The target is a TfoX/Sxy family protein from Alphaproteobacteria.

Target sequence: MAPSADFLAFLKDQLRGLGHITTRRMFSGAGLYCDGLIFALILRDTLYFKVDDGNRQAYEAEGLEPFTYEARGRKVRIGAYWQVPERLFDDPDEMLDWARGALAAARRAPAKKKPRAKSKRASG

Starting nanobody, numbered sequentially: QVQLQESGGGLVQAGGSLRLSCAASGNLSDFDGVGWYRQAPGKEREFVAGIIWLLILYADSVKGRFTISRDNAKNTVYLQMNSLKPEDTAVYYCAATNMDEARDYWGQGTQVTVSS

The two are predicted to dock like this:
């Protein structure tokens, strides 16, 4: 099931202090963006924040794990996204602090090659 | 610039099967997700099935009846549709997404019509 409009609105409101938050539905999930940088994902009704070496220890200290699923009989780990502690949904100040860590990780990620050309086909 | 081309649509009786194909001009491995949406007349486009990285996801309405797969050697995504119902009648669109660019790429669509 795709995340509800109410849930996305709740997250945008909770994360208002981070900056301009936009959301984008993707298949049965959603991405959360700040200033055009993705910093969070919702997949299978679970919120994941972007993690790198700069904020991973906080997740490990909570006993949290990266997004993991099975494919072709083996586990696949997406080490850039980790499940958030459930308590954050009831603690807006802490949610914002963890989101700042995720945005910082997103800003440290290698820059993407920007599109070139005078025109592009966009549907939006 | 990626182009997606669907094929395999058509008219089929309820209970029947169809297999949709989506061929890509670019490398599908460069995308975070690939999959299928559909749009019935007068309705909004809705998600059907997708592969995000290697995670396979289905809409509740098609679970157990539809199977998504991909063939990386052929750069193609498939949707096997079994036990088709008139409610499955729609234009089916192949889509690929790039999460970092916040951008989707769409095919032109293929009509599937399920008669009772």
């Amino acid at each position: 099931m795709a995340p509800s409009a109410d849930f996305l609105a709740f997250l945008k409101d909770q994360l208002r202090g981070l900056g301009h938050i936009t959301t984008r539905r993707m298949f049965s999930g959603a991405g959360l963006y700040c200033d055009g940088l993705i910093f969070a994902l919702i997949l299978r009704d679970t919120l994941y924040f972007k993690v790198d070496d700069g904020n991973r220890q906080a997740y490990e200290a909570e006993g949290l794990e990266p997004f993991t699923y099975e494919a072709r009989g083996r586990k696949v780990r997406i080490g850039a996204y980790w499940q958030v502690p459930e308590r954050l949904f009831d603690d807006p100040d802490e949610m914002l602090d963890w989101a700042r860590g995720a945005l910082a990780a997103a800003r440290r990620a290698p820059a993407k090659k920007k599109p070139r050309a005078k025109s592009k086909r966009a549907s939006g | 610039q990626v182009q997606l081309q669907e094929s395999g649509g058509g008219l089929v009786q309820a209970g029947g099967s169809l297999r949709l194909s989506c061929a890509a001009s670019g490398n599908l491995s460069d995308f975070d997700g690939v999959g299928w949406y559909r749009q019935a007349p007068g309705k909004e486009r809705e998600f059907v099935a997708g592969i995000i990285w290697l995670l396979i996801l289905y809409a509740d309405s098609v679970k157990g009846r539809f199977t998504i797969s991909r063939d990386n050697a052929k750069n193609t995504v498939y949707l096997q549709m079994n036990s088709l119902k008139p409610e499955d009648t729609a234009v089916y669109y192949c889509a690929a997404t790039n999460m970092d660019e916040a951008r989707d790429y769409w095919g032109q669509g293929t009509q599937v019509t399920v008669s009772s």

All structures and binding changes here come from computer predictions, not lab measurements.

## Framework and loop positions 35 and 102

What does G35V+A102I do to the starting nanobody?

Result: It is expected to reduce affinity. Val35 packs on the target's Phe27, but the pose shifts and the binder's Tyr37 loses its packing on that ring. In CDR3, Ile102 keeps alanine's backbone hydrogen bond to target Arg24 but no longer packs against it. Either change could be responsible.

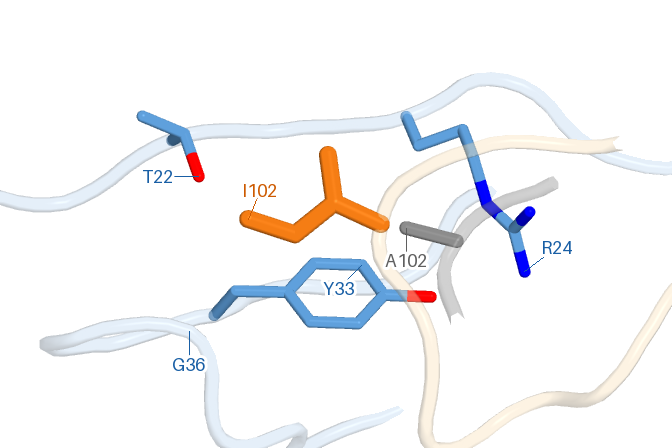
A102I near target Arg24 and Tyr33, with the old side chain gray, the new one orange and target residues blue. Each close-up shows one of several predicted models, with close polar atoms joined by dashes; only those that persist from model to model count as bonds in the text.

## Asparagine at 97

How does T97N fare in CDR3?

Result: The mutant is predicted to bind worse. Asn97 touches target Phe27 as threonine did, but the binder's Ala102 loses its hold on target Arg24 and Tyr33. The more polar side chain may rearrange the loop.

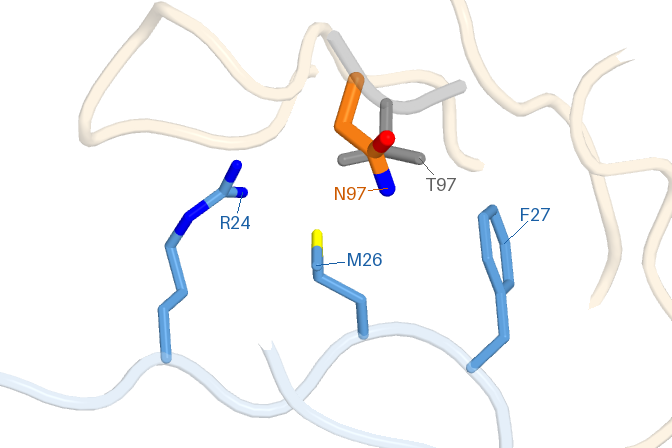
T97N beside target Arg24, Met26 and Phe27.

## The end of CDR3

What about R103S+D104P?

Result: The pair is predicted to be damaging. Position 103 only grazes the target either way. Pro104 gives up aspartate's salt bridge to target Arg24 and offers no steady replacement, while the binder's Ala102 also loses packing.

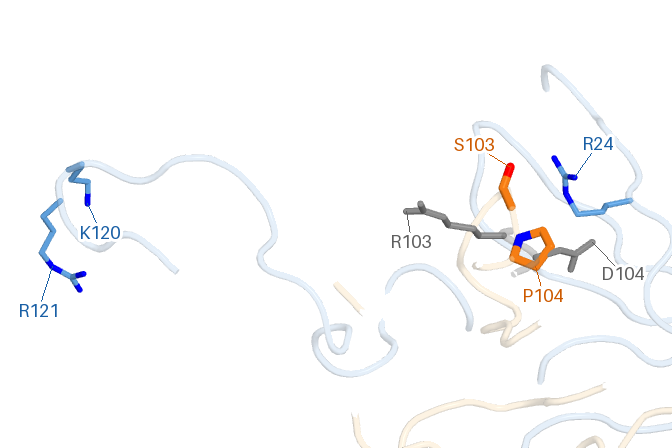
R103S+D104P near target Arg24.

## Glutamate at 52

What happens with I52E in CDR2?

Result: Predicted binding is weaker. Ile52 packs on target Phe27. Glutamate keeps that contact, reaches Met26 and hydrogen-bonds to Ser28, but the pose shifts. Placing a charge against this greasy patch probably costs more than the bond returns.

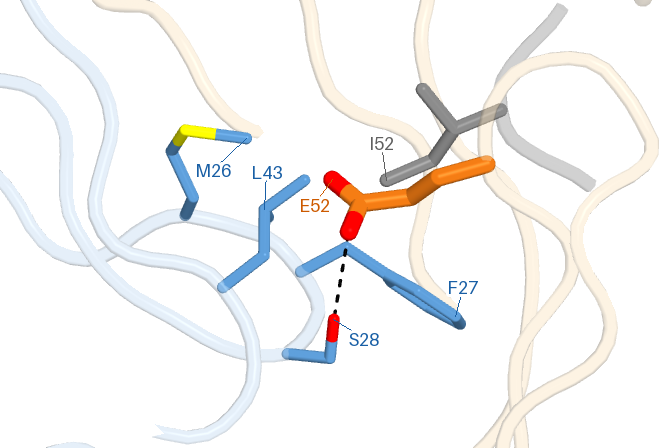
I52E with target Met26, Phe27 and Ser28.

## Positions 50 and 98

How does G50E+N98H compare?

Result: It is expected to reduce affinity. Both original residues had little contact. Glu50 in CDR2 now packs on target Phe27 and bonds to Ser28, while His98 in CDR3 reaches the target's tail at Lys112, Lys113 and Pro115. Binder Ala102 stops packing on target Arg24, but the contacts do not clearly explain the decline.

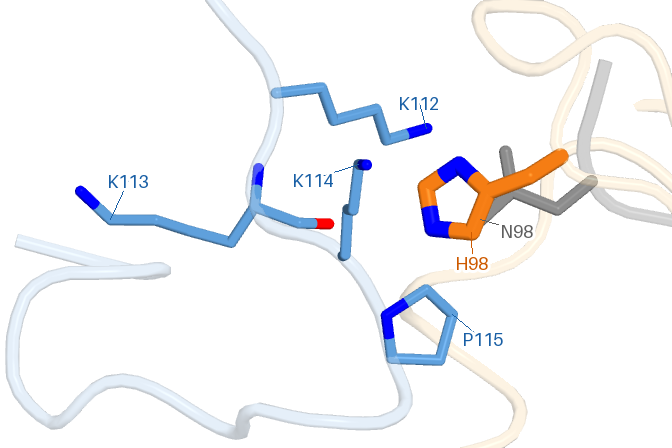
N98H beside target residues Lys112 to Pro115.

## Positions 55 and 101

What is the effect of L55M+E101R?

Result: It is expected to enhance affinity and becomes the parent sequence. Met55 in CDR2 lies on target Phe67 and Tyr69, as leucine did, and the binder's Trp53 gains contact with target Leu43. In CDR3, Glu101 only brushed target Lys113, and Arg101 has no steady partner. Flexible methionine may let CDR2 settle better, though the changes cannot be separated.

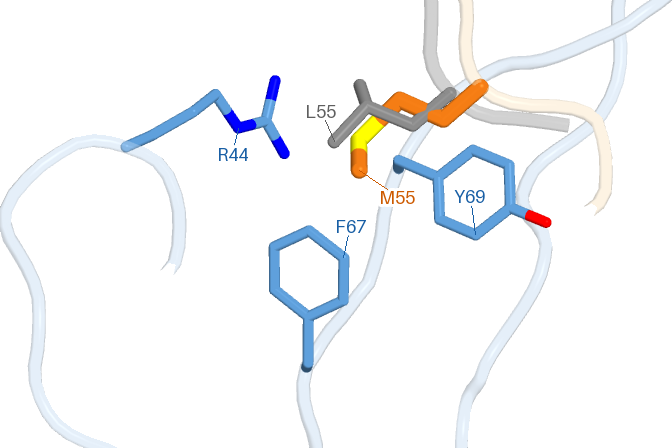
L55M against target Phe67 and Tyr69.

## Positions 52 and 95

Where does I52N+A95I lead?

Result: The mutant is predicted to bind far worse. Ile95 in CDR3 gains packing on target Phe27, but Asn52 loses it. The pose shifts, loosening CDR2 from target Phe67 and Tyr69. Together with I52E, this suggests that position 52 prefers a hydrophobic residue.

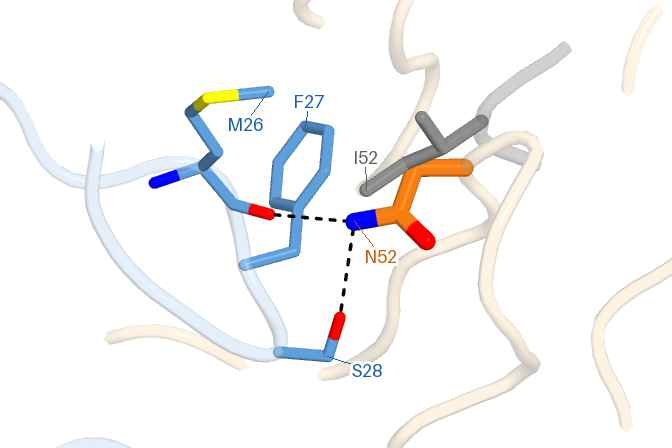
I52N near target Met26, Phe27 and Ser28.

## Phenylalanine at 104

What does D104F do?

Result: It is predicted to be advantageous, giving a new parent sequence. The salt bridge to target Arg24 gives way to packing on Met26. The pose shifts, and the binder's Val2 and Ser25 engage the target's tail. Covering a nonpolar surface may be worth more here than pairing charges.

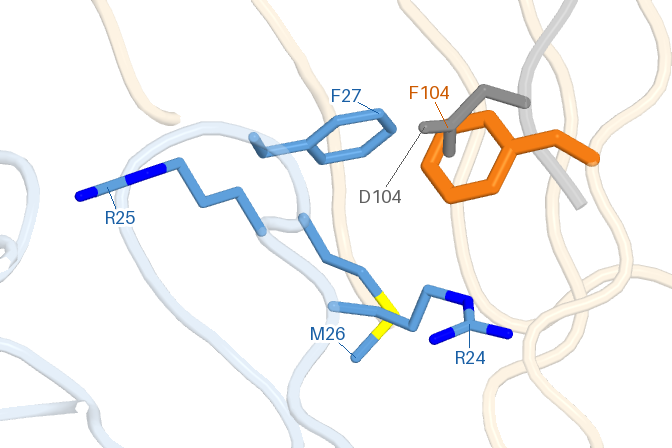
D104F with target Arg24 and Met26.

## Asparagine at 100

What follows from D100N in CDR3?

Result: The change is predicted to be damaging. In the parent sequence, Asp100 hydrogen-bonds to the backbones of target Ile38 and Lys112. Asn100 merely packs on Ile38, the pose moves, and the binder's Val2 and Ser25 release the tail. A negative charge may help hold this lysine-rich stretch.

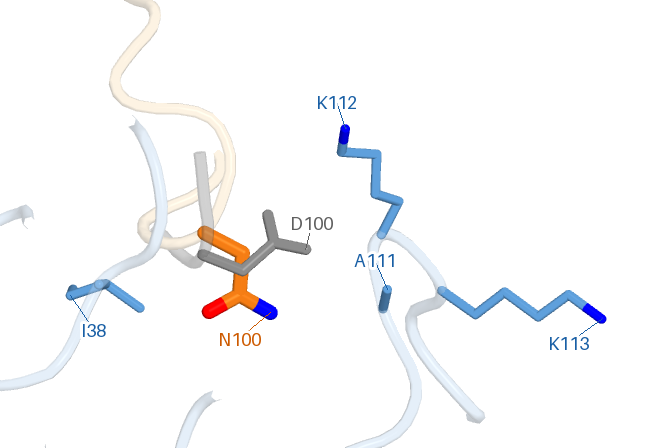
D100N near target Ile38 and Lys112.

## Revisiting 55 and 101

What if M55L+R101E restores both starting residues?

Result: Predicted affinity falls sharply. Leu55 still touches target Phe67 and Tyr69, but the binder's Trp53 stops packing on Tyr69. Arg101, which in this parent sequence bonds to the backbone of target Gly36 and packs on Leu37, gives way to a glutamate that only skims the tail. This supports the Met55 and Arg101 pair without singling out either.

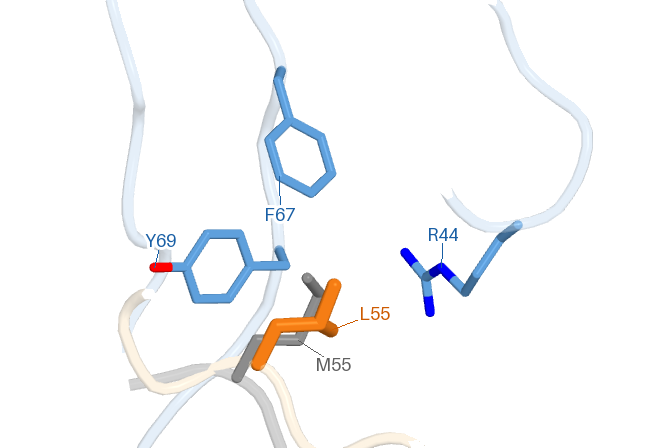
M55L beside target Phe67 and Tyr69.

## Positions 27 and 54

How does N27D+L54W perform?

Result: It is expected to reduce affinity greatly. In CDR1, Asp27 loses asparagine's hydrogen bond and packing with target Lys118. In CDR2, Trp54 lies on target Tyr48 and Phe67, abandoning leucine's packing and backbone bond with Tyr69. The large ring may not fit the original spot, though either loss could matter.

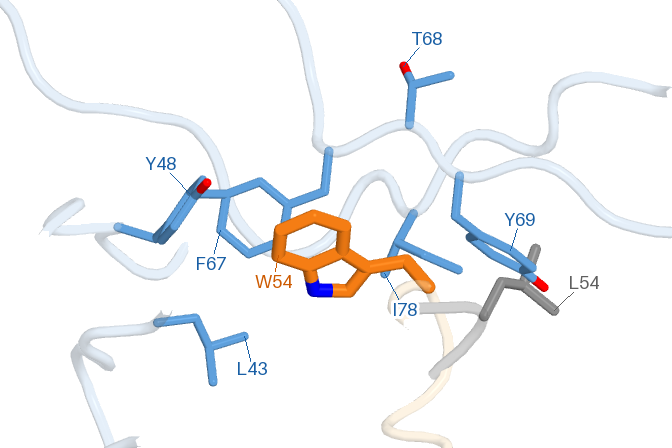
L54W near target Tyr48, Phe67 and Tyr69, with the old binder laid onto the new pose.

## Revisiting 55 and 104

And M55L+F104D?

Result: This mutant is predicted to bind much worse. Asp104 loses the packing on target Met26 without recovering its salt bridge to Arg24. Leu55 stays on target Phe67 and Tyr69, but the binder's Trp53 again slips off Tyr69. The loss fits the earlier benefit of Phe104, and Met55 may contribute too.

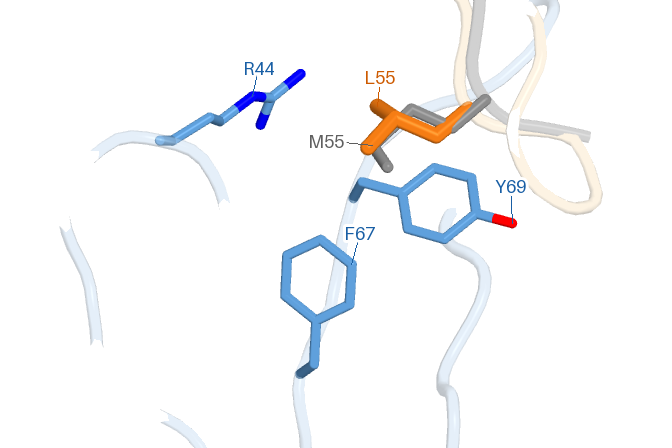
M55L with target Phe67 and Tyr69.

## Positions 54 and 102

What comes of L54E+A102Y?

Result: The mutant is predicted to bind better and takes over as the parent sequence. Glu54 preserves leucine's contacts with target Tyr69 and adds a salt bridge to Arg72. Tyr102 keeps alanine's packing on target Arg24 and Tyr33, extends to Met26 and hydrogen-bonds to the backbone of Arg25. Both appear to add interactions without sacrificing old ones.

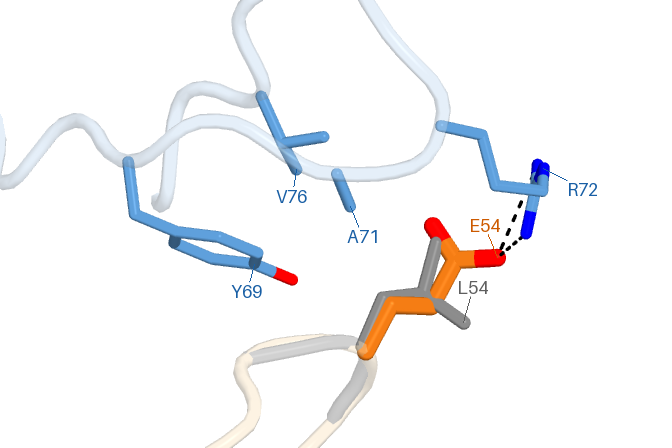
L54E beside target Tyr69 and Arg72.

## Alanine at 102

What does Y102A do on its own?

Result: It is expected to reduce affinity. Alanine retains target Tyr33 and makes a backbone bond to Arg24, but loses the packing on Arg24 and Met26 and the bond to Arg25. Tyrosine therefore contributes in its own right, probably by spanning these residues.

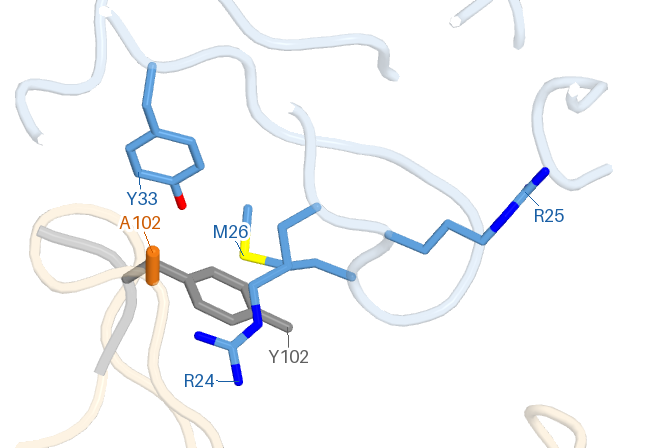
Y102A with target Arg24, Arg25, Met26 and Tyr33.

## Glutamate at 26

How does G26E behave in CDR1?

Result: It is predicted to be tolerated, with about the same binding, and is not carried forward. Gly26 only brushes target residues Arg116 to Lys118, and glutamate finds no steady partner despite the positive charges nearby.

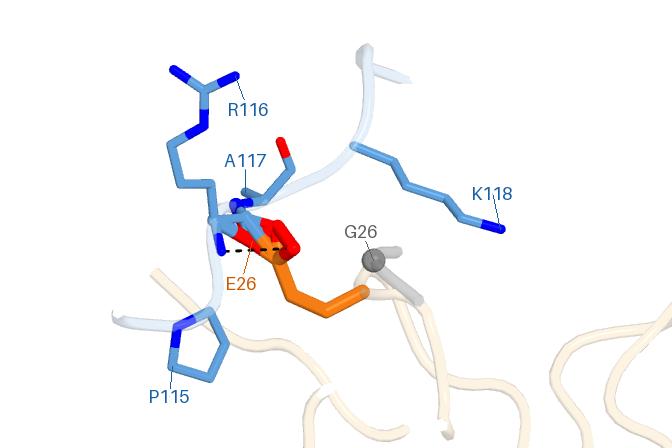
G26E near target Arg116, Ala117 and Lys118.

## Positions 54 and 100

What does E54Y+D100S bring?

Result: It is predicted to be strongly damaging. Tyr54 holds target Tyr69 but loses the salt bridge to Arg72. Ser100 keeps the backbone bond with target Ile38 but drops the one to Lys112. Both changes remove acidic groups facing basic parts of the target, a plausible shared cause.

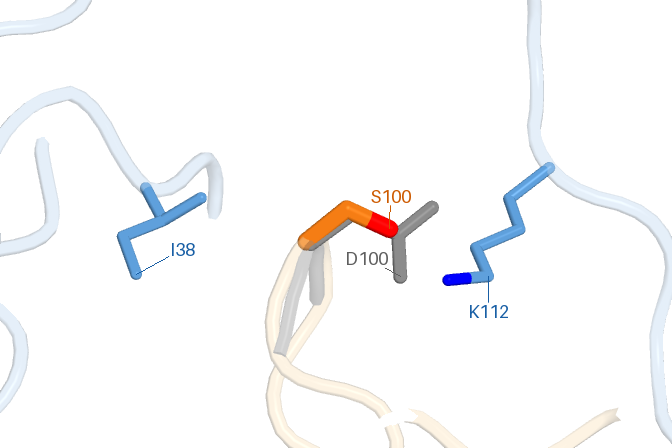
D100S near target Ile38 and Lys112.

## What this target wants

The best design carries L54E+L55M+E101R+A102Y+D104F. It is predicted to bind far better than the start, with a confidently modelled interface.

Final sequence: QVQLQESGGGLVQAGGSLRLSCAASGNLSDFDGVGWYRQAPGKEREFVAGIIWEMILYADSVKGRFTISRDNAKNTVYLQMNSLKPEDTAVYYCAATNMDRYRFYWGQGTQVTVSS

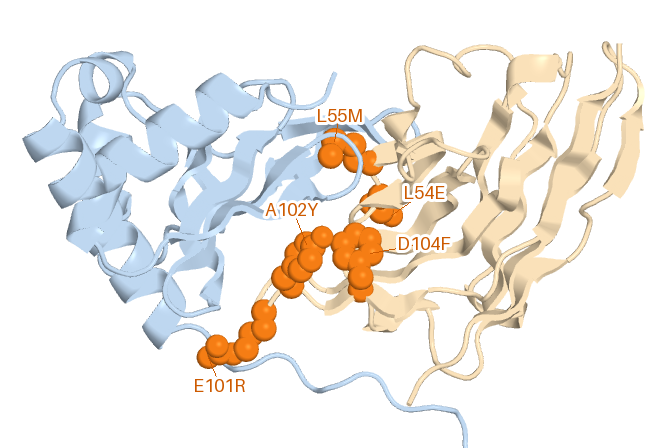
The final complex, with the target pale blue, the binder pale orange and side chains that differ from the start as orange spheres.

The predictions favor nonpolar and aromatic packing at the center. The binder's Tyr37, Phe47 and Ile52 gather around target Phe27, while Met99, Tyr102 and Phe104 cover Met26. The aromatic residues at 102 and 104 each have support from a single change. In CDR2, Trp53 and Met55 rest on target Phe67 and Tyr69. Met55 is favored together with Arg101, although that arginine has no steady contact in the final model.

Acidic side chains are favored at specific sites: Asp100 by the target's Lys112 and, on evidence from paired changes only, Glu54 by Arg72.

The predictions argue against polar replacements for Ile52 or Thr97, and against removing the charge at 100. Extra bulk at 35, 50 or 95 beside target Phe27, and large aromatics at 54, also appear only in mutants predicted to bind worse, though always alongside another change.